Biochemist: The target is a PPPDE domain-containing protein from Opisthokonta, possibly just one domain of it.

Its sequence is: MTSEKVTLYLYDLSRGLAKIYSQQLTGQQFEGIWHTAIVVYGTEYYYASGIQTAIPGQTHHGQPYKTFDMGETFIPKDVFLEFLQDISPRYTEKTYDLFEHNCNNFSNEVSQFLTGKNIPEFITNLPREALNT

The starting minibinder, 80 residues long, is: DESEEELEKKLKKLIKRYKKAKKFMEKMKKKLKKALEDSDDDDDDDEIKDLEAKVPLFQVVLAIHARNIRKLAKKLRKAQ

A model of the two together, with the target as the first chain:
Amino acid sequence: MTSEKVTLYLYDLSRGLAKIYSQQLTGQQFEGIWHTAIVVYGTEYYYASGIQTAIPGQTHHGQPYKTFDMGETFIPKDVFLEFLQDISPRYTEKTYDLFEHNCNNFSNEVSQFLTGKNIPEFITNLPREALNT
Amino acid sequence: DESEEELEKKLKKLIKRYKKAKKFMEKMKKKLKKALEDSDDDDDDDEIKDLEAKVPLFQVVLAIHARNIRKLAKKLRKAQ
């Protein structure tokens, strides 16, 4: 029985600008505009205009800002691909929502399936603005 | 608890901020589109990278403002 490493790639789409300007622009400090992908079976999987695949580290997002070791999976690739097919109707261009159903929600669901672990919580937390400020 | 008048004032202010941010983002999107169409060499890469970072930042800023506008509007309707 073989295992596969599961790695989370984290990208900051704002290239550091969110850390500098988010408080001024929104009244709430946030550290980045986070995009994530799961790397497993030698392939990078992510959600954008549907479920996408790429050679790891070779997407238009550039180089990862940081990577996280999510552990190992004993799930065979063919079973994983069936799982992706099963969830694909929930991860379409139409269902994408910046706050409730984005690339990081996909990465979290995939991580849970493969390893039983959630991705780091700071990635999935949305910025809040207090209505009184 | 905020009064109806306080909520209306906050809503008007946030709508103004939303509109200003939207105009800025549209301007940056136009600049990015033109820069990508006219790119001749590596000298344009820094401007393209800067615009590529600003567009998603302002998309999030707009989304946050839009969400907060919707929440304030809902609160105002309930206060009426």

What is the site like?

Structural biologist: It is largely hydrophobic, with target Leu17, Leu25 and Ala130 in helices, and Leu13, Phe30, Ile33 and Phe99 in loops, along with the charged Arg15. The binder meets it mainly through its second helix. All structures and binding effects here are computed rather than measured, and may be mistaken.

Biochemist: Take the binder changes Lys10 to Tyr, Ala53 to Tyr, Lys54 to Trp and Leu72 to Tyr. Beneficial, detrimental or neutral?

Structural biologist: Detrimental, as predicted, so the start remains the current lead. Trp54 lies against target Leu17 and Tyr21. Tyr53 hydrogen-bonds to target Arg15 but gives up alanine's contact with Leu17, and binder Lys49 leaves Arg15. Positions 10 and 72 make no steady contact, so crowding around 53 is a possible cause.

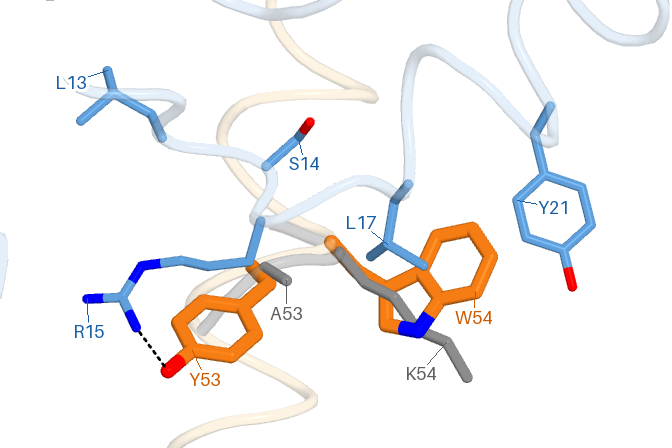
Ala53 to Tyr and Lys54 to Trp near target Arg15, Leu17 and Tyr21, with old side chains gray, new ones orange and target residues blue. Here and below, any dashes link polar atoms that lie close in one sampled model; only those that persist from model to model count as bonds in the text.

Biochemist: True or false: Arg17 to Gln with Arg67 to Ala makes a weaker binder.

Structural biologist: False; predicted binding barely shifts, and the lead stays. Position 17, on the first helix, loses its hydrogen bond to the backbone of target Leu25, while Ala67 just grazes target Ala130 and Leu131. Neither arginine seems essential.

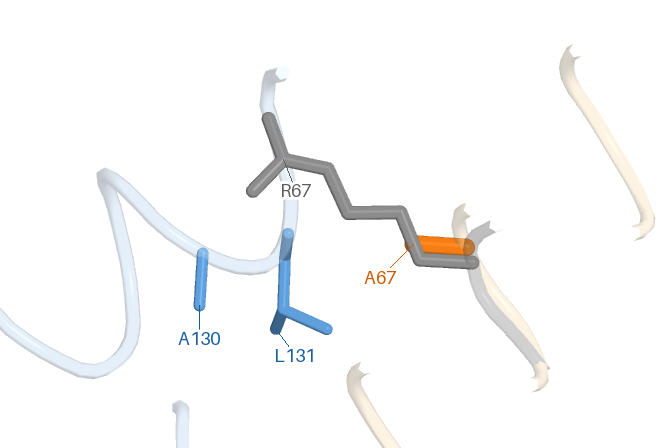
Arg67 to Ala near target Ala130 and Leu131, with the old binder laid onto the new pose.

Biochemist: Do Glu52 to Ile, Ile64 to Leu, Arg67 to Lys and Asn68 to Gly weaken or strengthen binding?

Structural biologist: They weaken it in the model. Leu64 keeps target Thr26 and Phe30 and adds Ala130, but binder Leu57 loses Phe30, and binder His65 loses its hydrogen bond to target Leu25. Glycine may also loosen the helix.

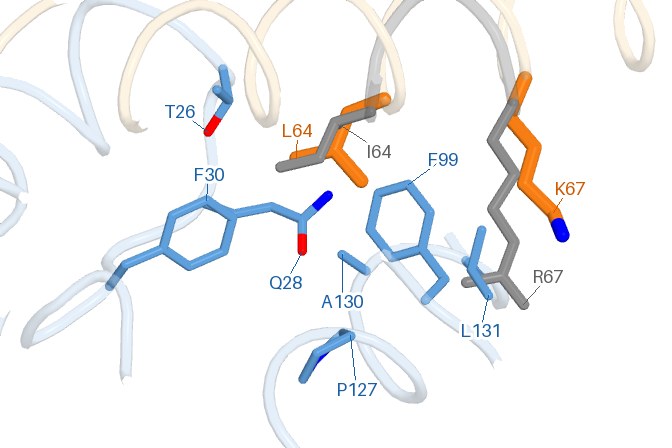
Ile64 to Leu and Arg67 to Lys near target Thr26, Phe30 and Ala130.

Biochemist: Is binding better after Leu57 to Lys and Ile64 to Glu, or not?

Structural biologist: Not. It is predicted to be far worse, with no reliable placement of the binder. In the lead, Leu57 nestles among target Leu17, Ala18, Leu25 and Phe30, and Ile64 meets Thr26 and Phe30. Burying charges there probably costs too much, since they must shed water without finding partners.

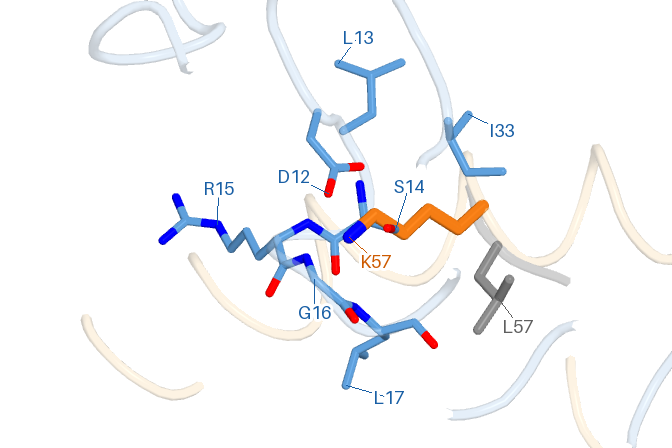
Leu57 to Lys near target Leu13, Leu17 and Ile33, with the mutant laid onto the earlier design's pose.

Biochemist: Should the mutant with Leu51 to Ala and Asn68 to Arg be considered a downgrade?

Structural biologist: No, a predicted upgrade, and it becomes the current lead. Where asparagine has no steady partner, the longer Arg68 hydrogen-bonds to target Thr133 and the backbone of Thr26. Elsewhere, binder Glu52 gains a salt bridge to target Arg15, Leu57 reaches target Ile33, and Lys71 bonds to the backbone of target Leu131. Ala51 stays off the interface, making Arg68 the likelier contributor, though the two are not separated.

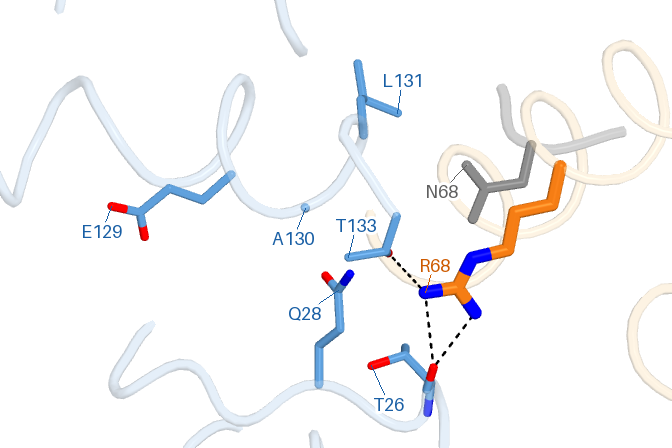
Asn68 to Arg near target Thr26, Gln28 and Thr133.

Biochemist: Briefly, how do Glu52 to Asp, Leu57 to Ala, Phe58 to Tyr and Arg67 to Lys affect binding?

Structural biologist: They erode predicted binding severely, leaving no trustworthy pose. The other changes are fairly conservative, so I suspect Ala57, which is too short to fill leucine's place among target Leu17, Ala18, Leu25 and Ile33.

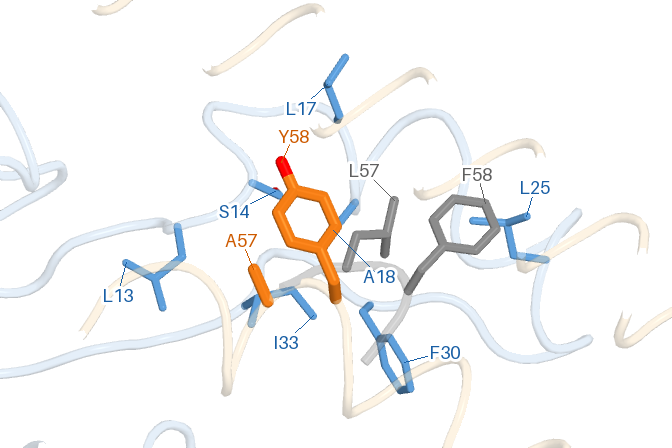
Leu57 to Ala and Phe58 to Tyr near target Leu17, Leu25 and Ile33.

Biochemist: Choose a label for Leu57 to Asp, Phe58 to Glu, Val61 to Lys and Arg68 to Lys: beneficial, detrimental or neutral.

Structural biologist: Strongly detrimental in the prediction, which settles on no clear complex. The lead's Leu57, Phe58 and Val61 all cover target Leu25, and charged replacements presumably suit that greasy surface poorly.

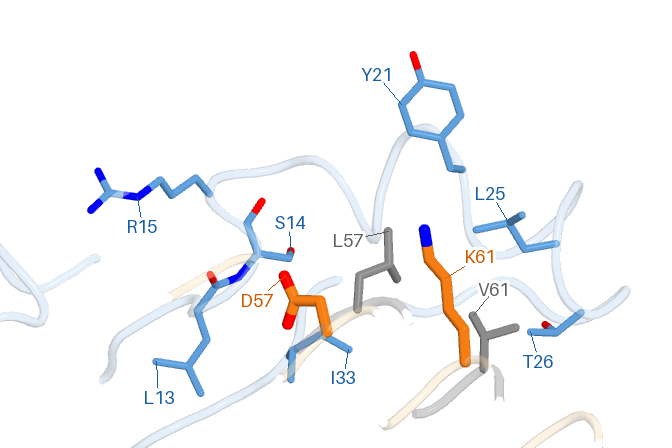
Leu57 to Asp and Val61 to Lys near target Leu25 and Thr26, with the mutant laid onto the earlier design's pose.

Biochemist: True or false: Ala53 to Ile, Lys54 to Arg, Pro56 to Tyr and Ile64 to Met weaken the binder.

Structural biologist: True, it is modelled as far weaker. Tyr56 adds target Ile33, Met64 adds target Phe99, and binder Arg67 pairs with target Asp97. However, binder Glu52 loses its salt bridge, Leu57 its contact with Ile33, and Lys71 its hydrogen bond. The new side chains may shift the helix from a better fit.

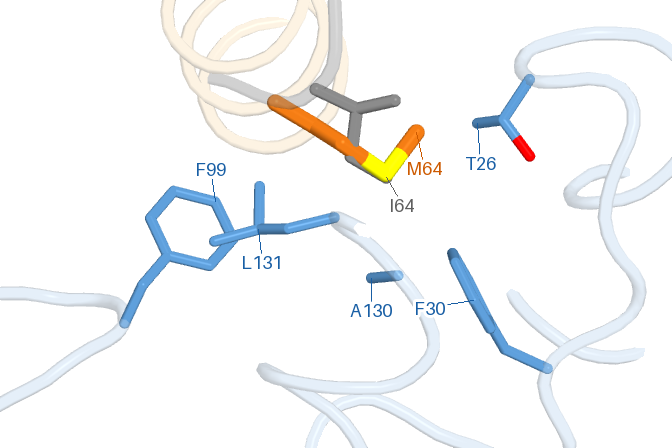
Ile64 to Met near target Thr26, Phe30, Phe99 and Ala130.

Biochemist: Do Glu52 to Tyr, Lys54 to Ser, Leu57 to Pro and His65 to Phe strengthen binding or weaken it?

Structural biologist: They weaken it greatly in the computation, and no dependable pose emerges. Proline removes leucine's bulk and may distort the helix, while Tyr52 cannot form the salt bridge to target Arg15, nor Phe65 the side-chain hydrogen bond to target Leu25.

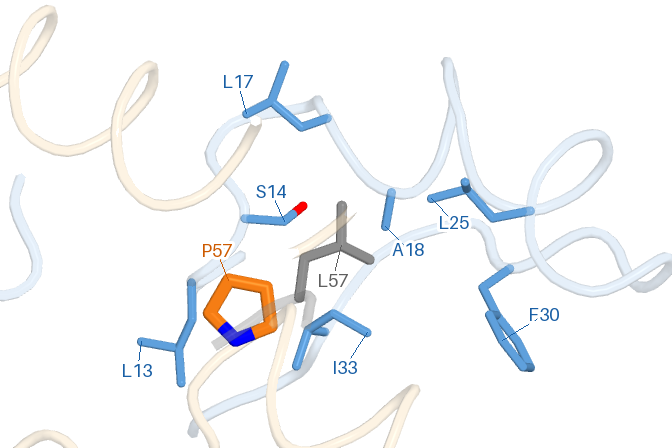
Leu57 to Pro near target Leu17, Ala18 and Leu25.

Biochemist: Is binding better after Glu5 to Ala, Glu52 to Arg, Pro56 to Ala and Leu76 to Ile?

Structural biologist: Better, yes, by prediction, and this is now the current lead. Position 52 trades its salt bridge with target Arg15 for contact with target His60. Ala56 meets target Leu13 just as proline does, and positions 5 and 76 have no steady partner. Binder Ala53 and Lys71 even lose contacts, so the interface alone doesn't explain the gain. Replacing proline may steady the helix.

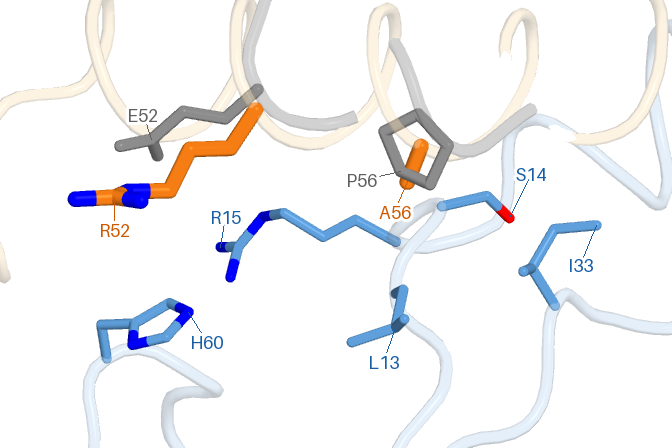
Pro56 to Ala and Glu52 to Arg near target Leu13, Arg15 and His60.

Biochemist: Is the mutant with Asp42 to Pro, Val60 to Phe, Ala63 to Gly and Arg67 to His a downgrade?

Structural biologist: No, a computed upgrade, carried forward as the current lead. Valine reaches only target Ile33, whereas Phe60 also meets Phe30, Leu98, Phe99, Leu126 and Ala130, apparently filling a hydrophobic pocket. His67 rests on target Leu131 and hydrogen-bonds to its backbone. Gly63 keeps only a light touch on Phe99, perhaps leaving room for the ring, and Pro42 sits in a loop off the interface. Their separate shares are unknown.

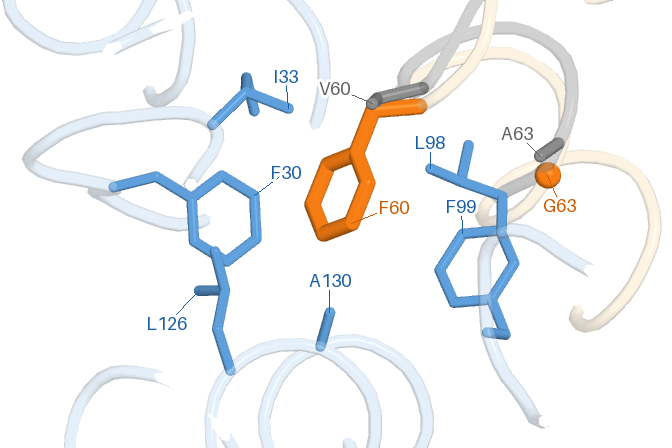
Val60 to Phe and Ala63 to Gly near target Phe30, Ile33, Leu98, Phe99 and Leu126.

Biochemist: What do Lys49 to Ala, Ala53 to Gly, Gln59 to Asp and His67 to Leu do?

Structural biologist: They erode predicted binding. Gly53 only skims target Ser14 and Arg15, where alanine sits snugly. Leu67 keeps target Leu131 but loses the hydrogen bond. Binder Phe60 also slips from target Leu98 and Ala130, and His65 loses its bond, suggesting a looser fit overall.

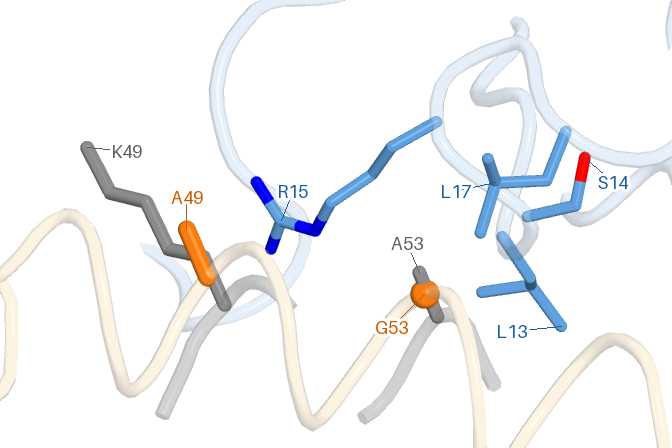
Ala53 to Gly and Lys49 to Ala near target Ser14 and Arg15.

Biochemist: Arg52 to Ala with Gln59 to Thr: beneficial, detrimental or neutral?

Structural biologist: Detrimental, in the model. Ala52 cannot reach target His60, while position 59 brushes target Leu98 either way. That suggests the long arginine is useful, although threonine's poorer fit to helices could also matter.

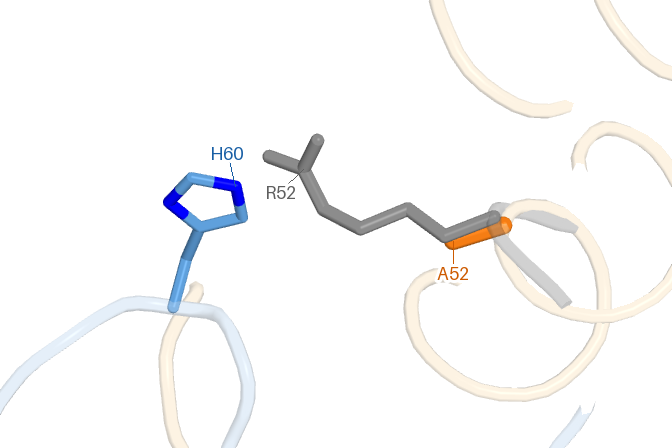
Arg52 to Ala near target His60.

Biochemist: True or false: Asp46 to Glu with Lys71 to Arg gives a weaker binder.

Structural biologist: False; expected binding hardly moves, and neither change is kept. Both residues gain partners: Glu46 forms a salt bridge with target Arg15, and Arg71 bonds to the backbone of target Thr133. At the rim, such pairs may be worth little more than contact with water.

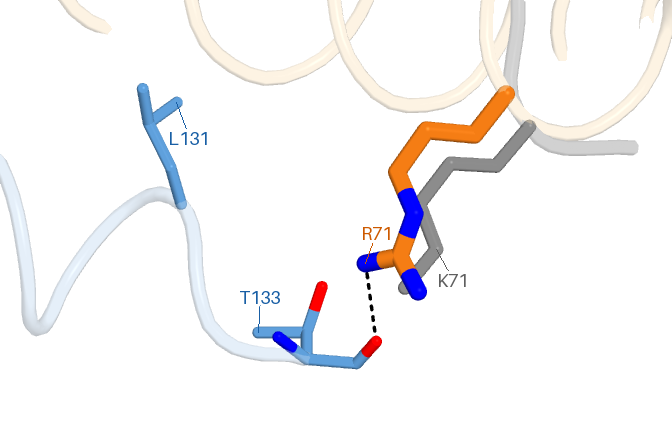
Lys71 to Arg near target Leu131 and Thr133.

Biochemist: Do Ala53 to Pro, Phe60 to Gln, His67 to Gln and Arg68 to Ala weaken or strengthen binding?

Structural biologist: They weaken predicted binding sharply. Gln60 puts a polar group in the hydrophobic pocket and loses target Leu98, Leu126 and Ala130. Position 67 loses its hydrogen bond to target Leu131, and 68 its bonds to target Thr26 and Gln28. Pro53 may strain the helix as well.

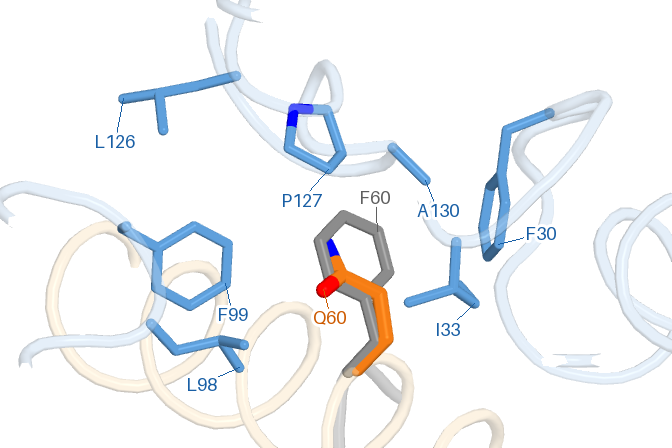
Phe60 to Gln near target Phe30, Ile33, Phe99 and Leu126.

Biochemist: Is binding better after Asp40 to Gly, Lys49 to Arg, Gln59 to Glu and Lys71 to Arg, or not?

Structural biologist: Not better; it is modelled as about the same, so the lead stands. Arg49 still holds a positive charge beside target Arg15, Glu59 still grazes target Leu98, and loop residue 40 has no steady contact. Arg71 bonds to the backbone of target Leu131, again without evident benefit.

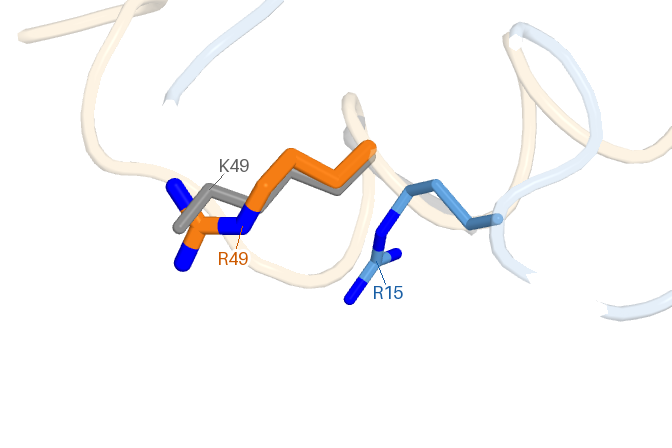
Lys49 to Arg near target Arg15.

Biochemist: Would Arg17 to Lys, Ala53 to Ile, Gln59 to Glu and Ala79 to Leu count as a downgrade?

Structural biologist: Yes, a predicted downgrade. Ile53 gains target Leu17, but binder Leu57 loses that same residue and Lys49 parts from target Arg15. Binder positions 17 and 79 make no lasting contact, so the branched side chain at 53 may be displacing its neighbours.

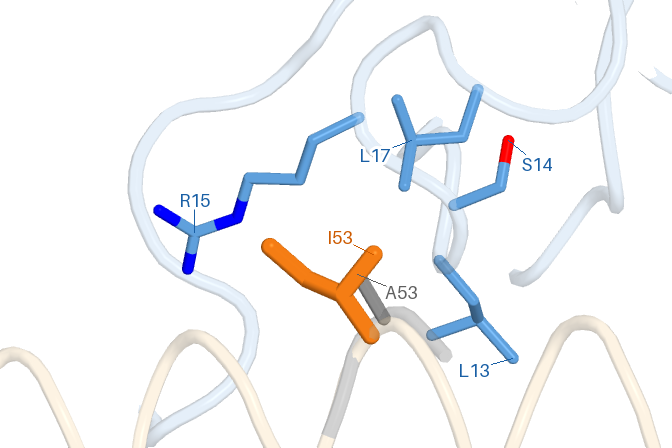
Ala53 to Ile near target Ser14, Arg15 and Leu17.

Biochemist: How, in short, do Lys49 to Asp, Arg52 to Tyr, Ala53 to Trp and His65 to Glu alter binding?

Structural biologist: They erode it heavily in the prediction. Asp49 turns a like-charge approach to target Arg15 into a salt bridge, and Tyr52 retains target His60. But Trp53 exchanges target Ser14 for Leu13, and a charged Glu65 cannot donate histidine's hydrogen bond to the backbone of target Leu25. Crowding and that lost bond plausibly outweigh the salt bridge.

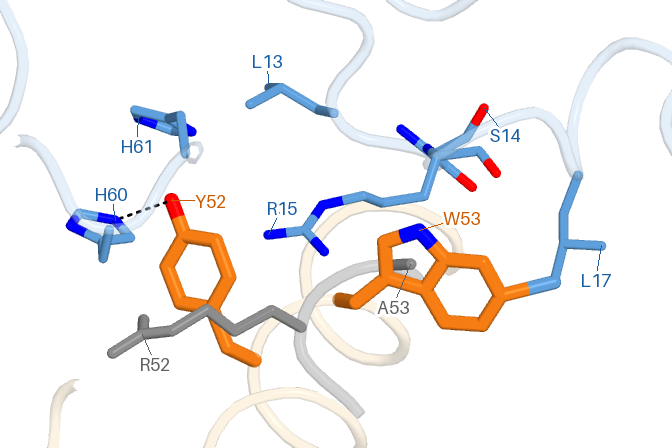
Ala53 to Trp and Arg52 to Tyr near target Leu13, Arg15 and His60.

Biochemist: Which label fits Lys49 to Asp, Arg52 to Thr, Phe58 to Met and Phe60 to Met: beneficial, detrimental or neutral?

Structural biologist: Detrimental, as computed. Asp49 again pairs with target Arg15, but Thr52 loses target His60 and Met58 scarcely reaches target Leu25. Binder Met60 keeps only Ile33 and Phe99 of the target's pocket, suggesting that a flexible chain fills it less well than a ring.

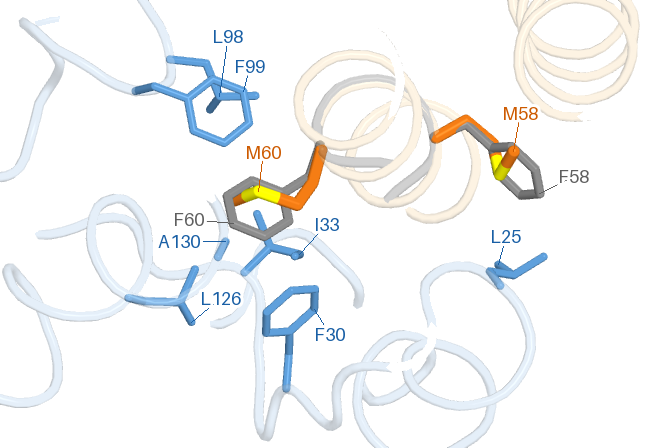
Phe60 to Met and Phe58 to Met near target Leu25, Ile33 and Phe99.

Biochemist: Which design is best overall?

Structural biologist: The current lead, predicted to bind far better than the start, with a confidently modelled interface. It carries Glu5 to Ala, Asp42 to Pro, Leu51 to Ala, Glu52 to Arg, Pro56 to Ala, Val60 to Phe, Ala63 to Gly, Arg67 to His, Asn68 to Arg and Leu76 to Ile.

Its sequence is: DESEAELEKKLKKLIKRYKKAKKFMEKMKKKLKKALEDSDDPDDDDEIKDARAKVALFQFVLGIHAHRIRKLAKKIRKAQ

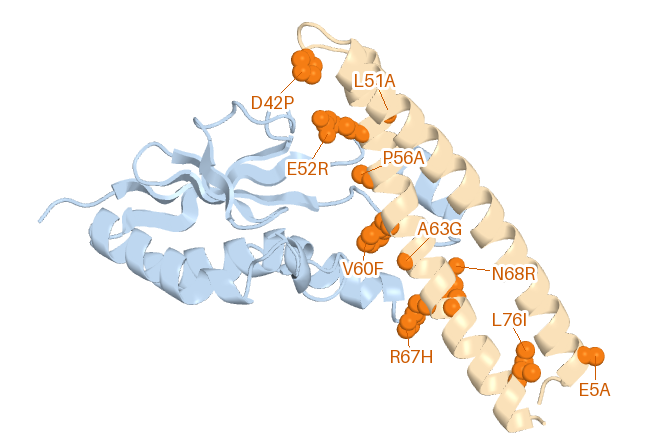
The final complex, with the target pale blue, the binder pale orange and side chains that differ from the start as orange spheres.

Biochemist: So what does this target want from a binder?

Structural biologist: The changes come in groups, so individual roles are inferred, but the predictions favor a helix with a hydrophobic central face. Leu57 sits against target Leu17, Ala18 and Leu25, and aromatic Phe60 fills the pocket around target Phe30, Ile33 and Phe99, supported by binder Phe58, Val61 and Ile64. At one end they favor small alanines at 53 and 56, with a long Arg52 reaching target His60. At the other, they favor hydrogen-bond donors, His65, His67 and Arg68, facing the target's backbone. Extra salt bridges at the rim bring no clear predicted gain. They disfavor charges in the hydrophobic face, shrinking Leu57, losing the ring at 60, bulk at 53 and proline within the binding helix.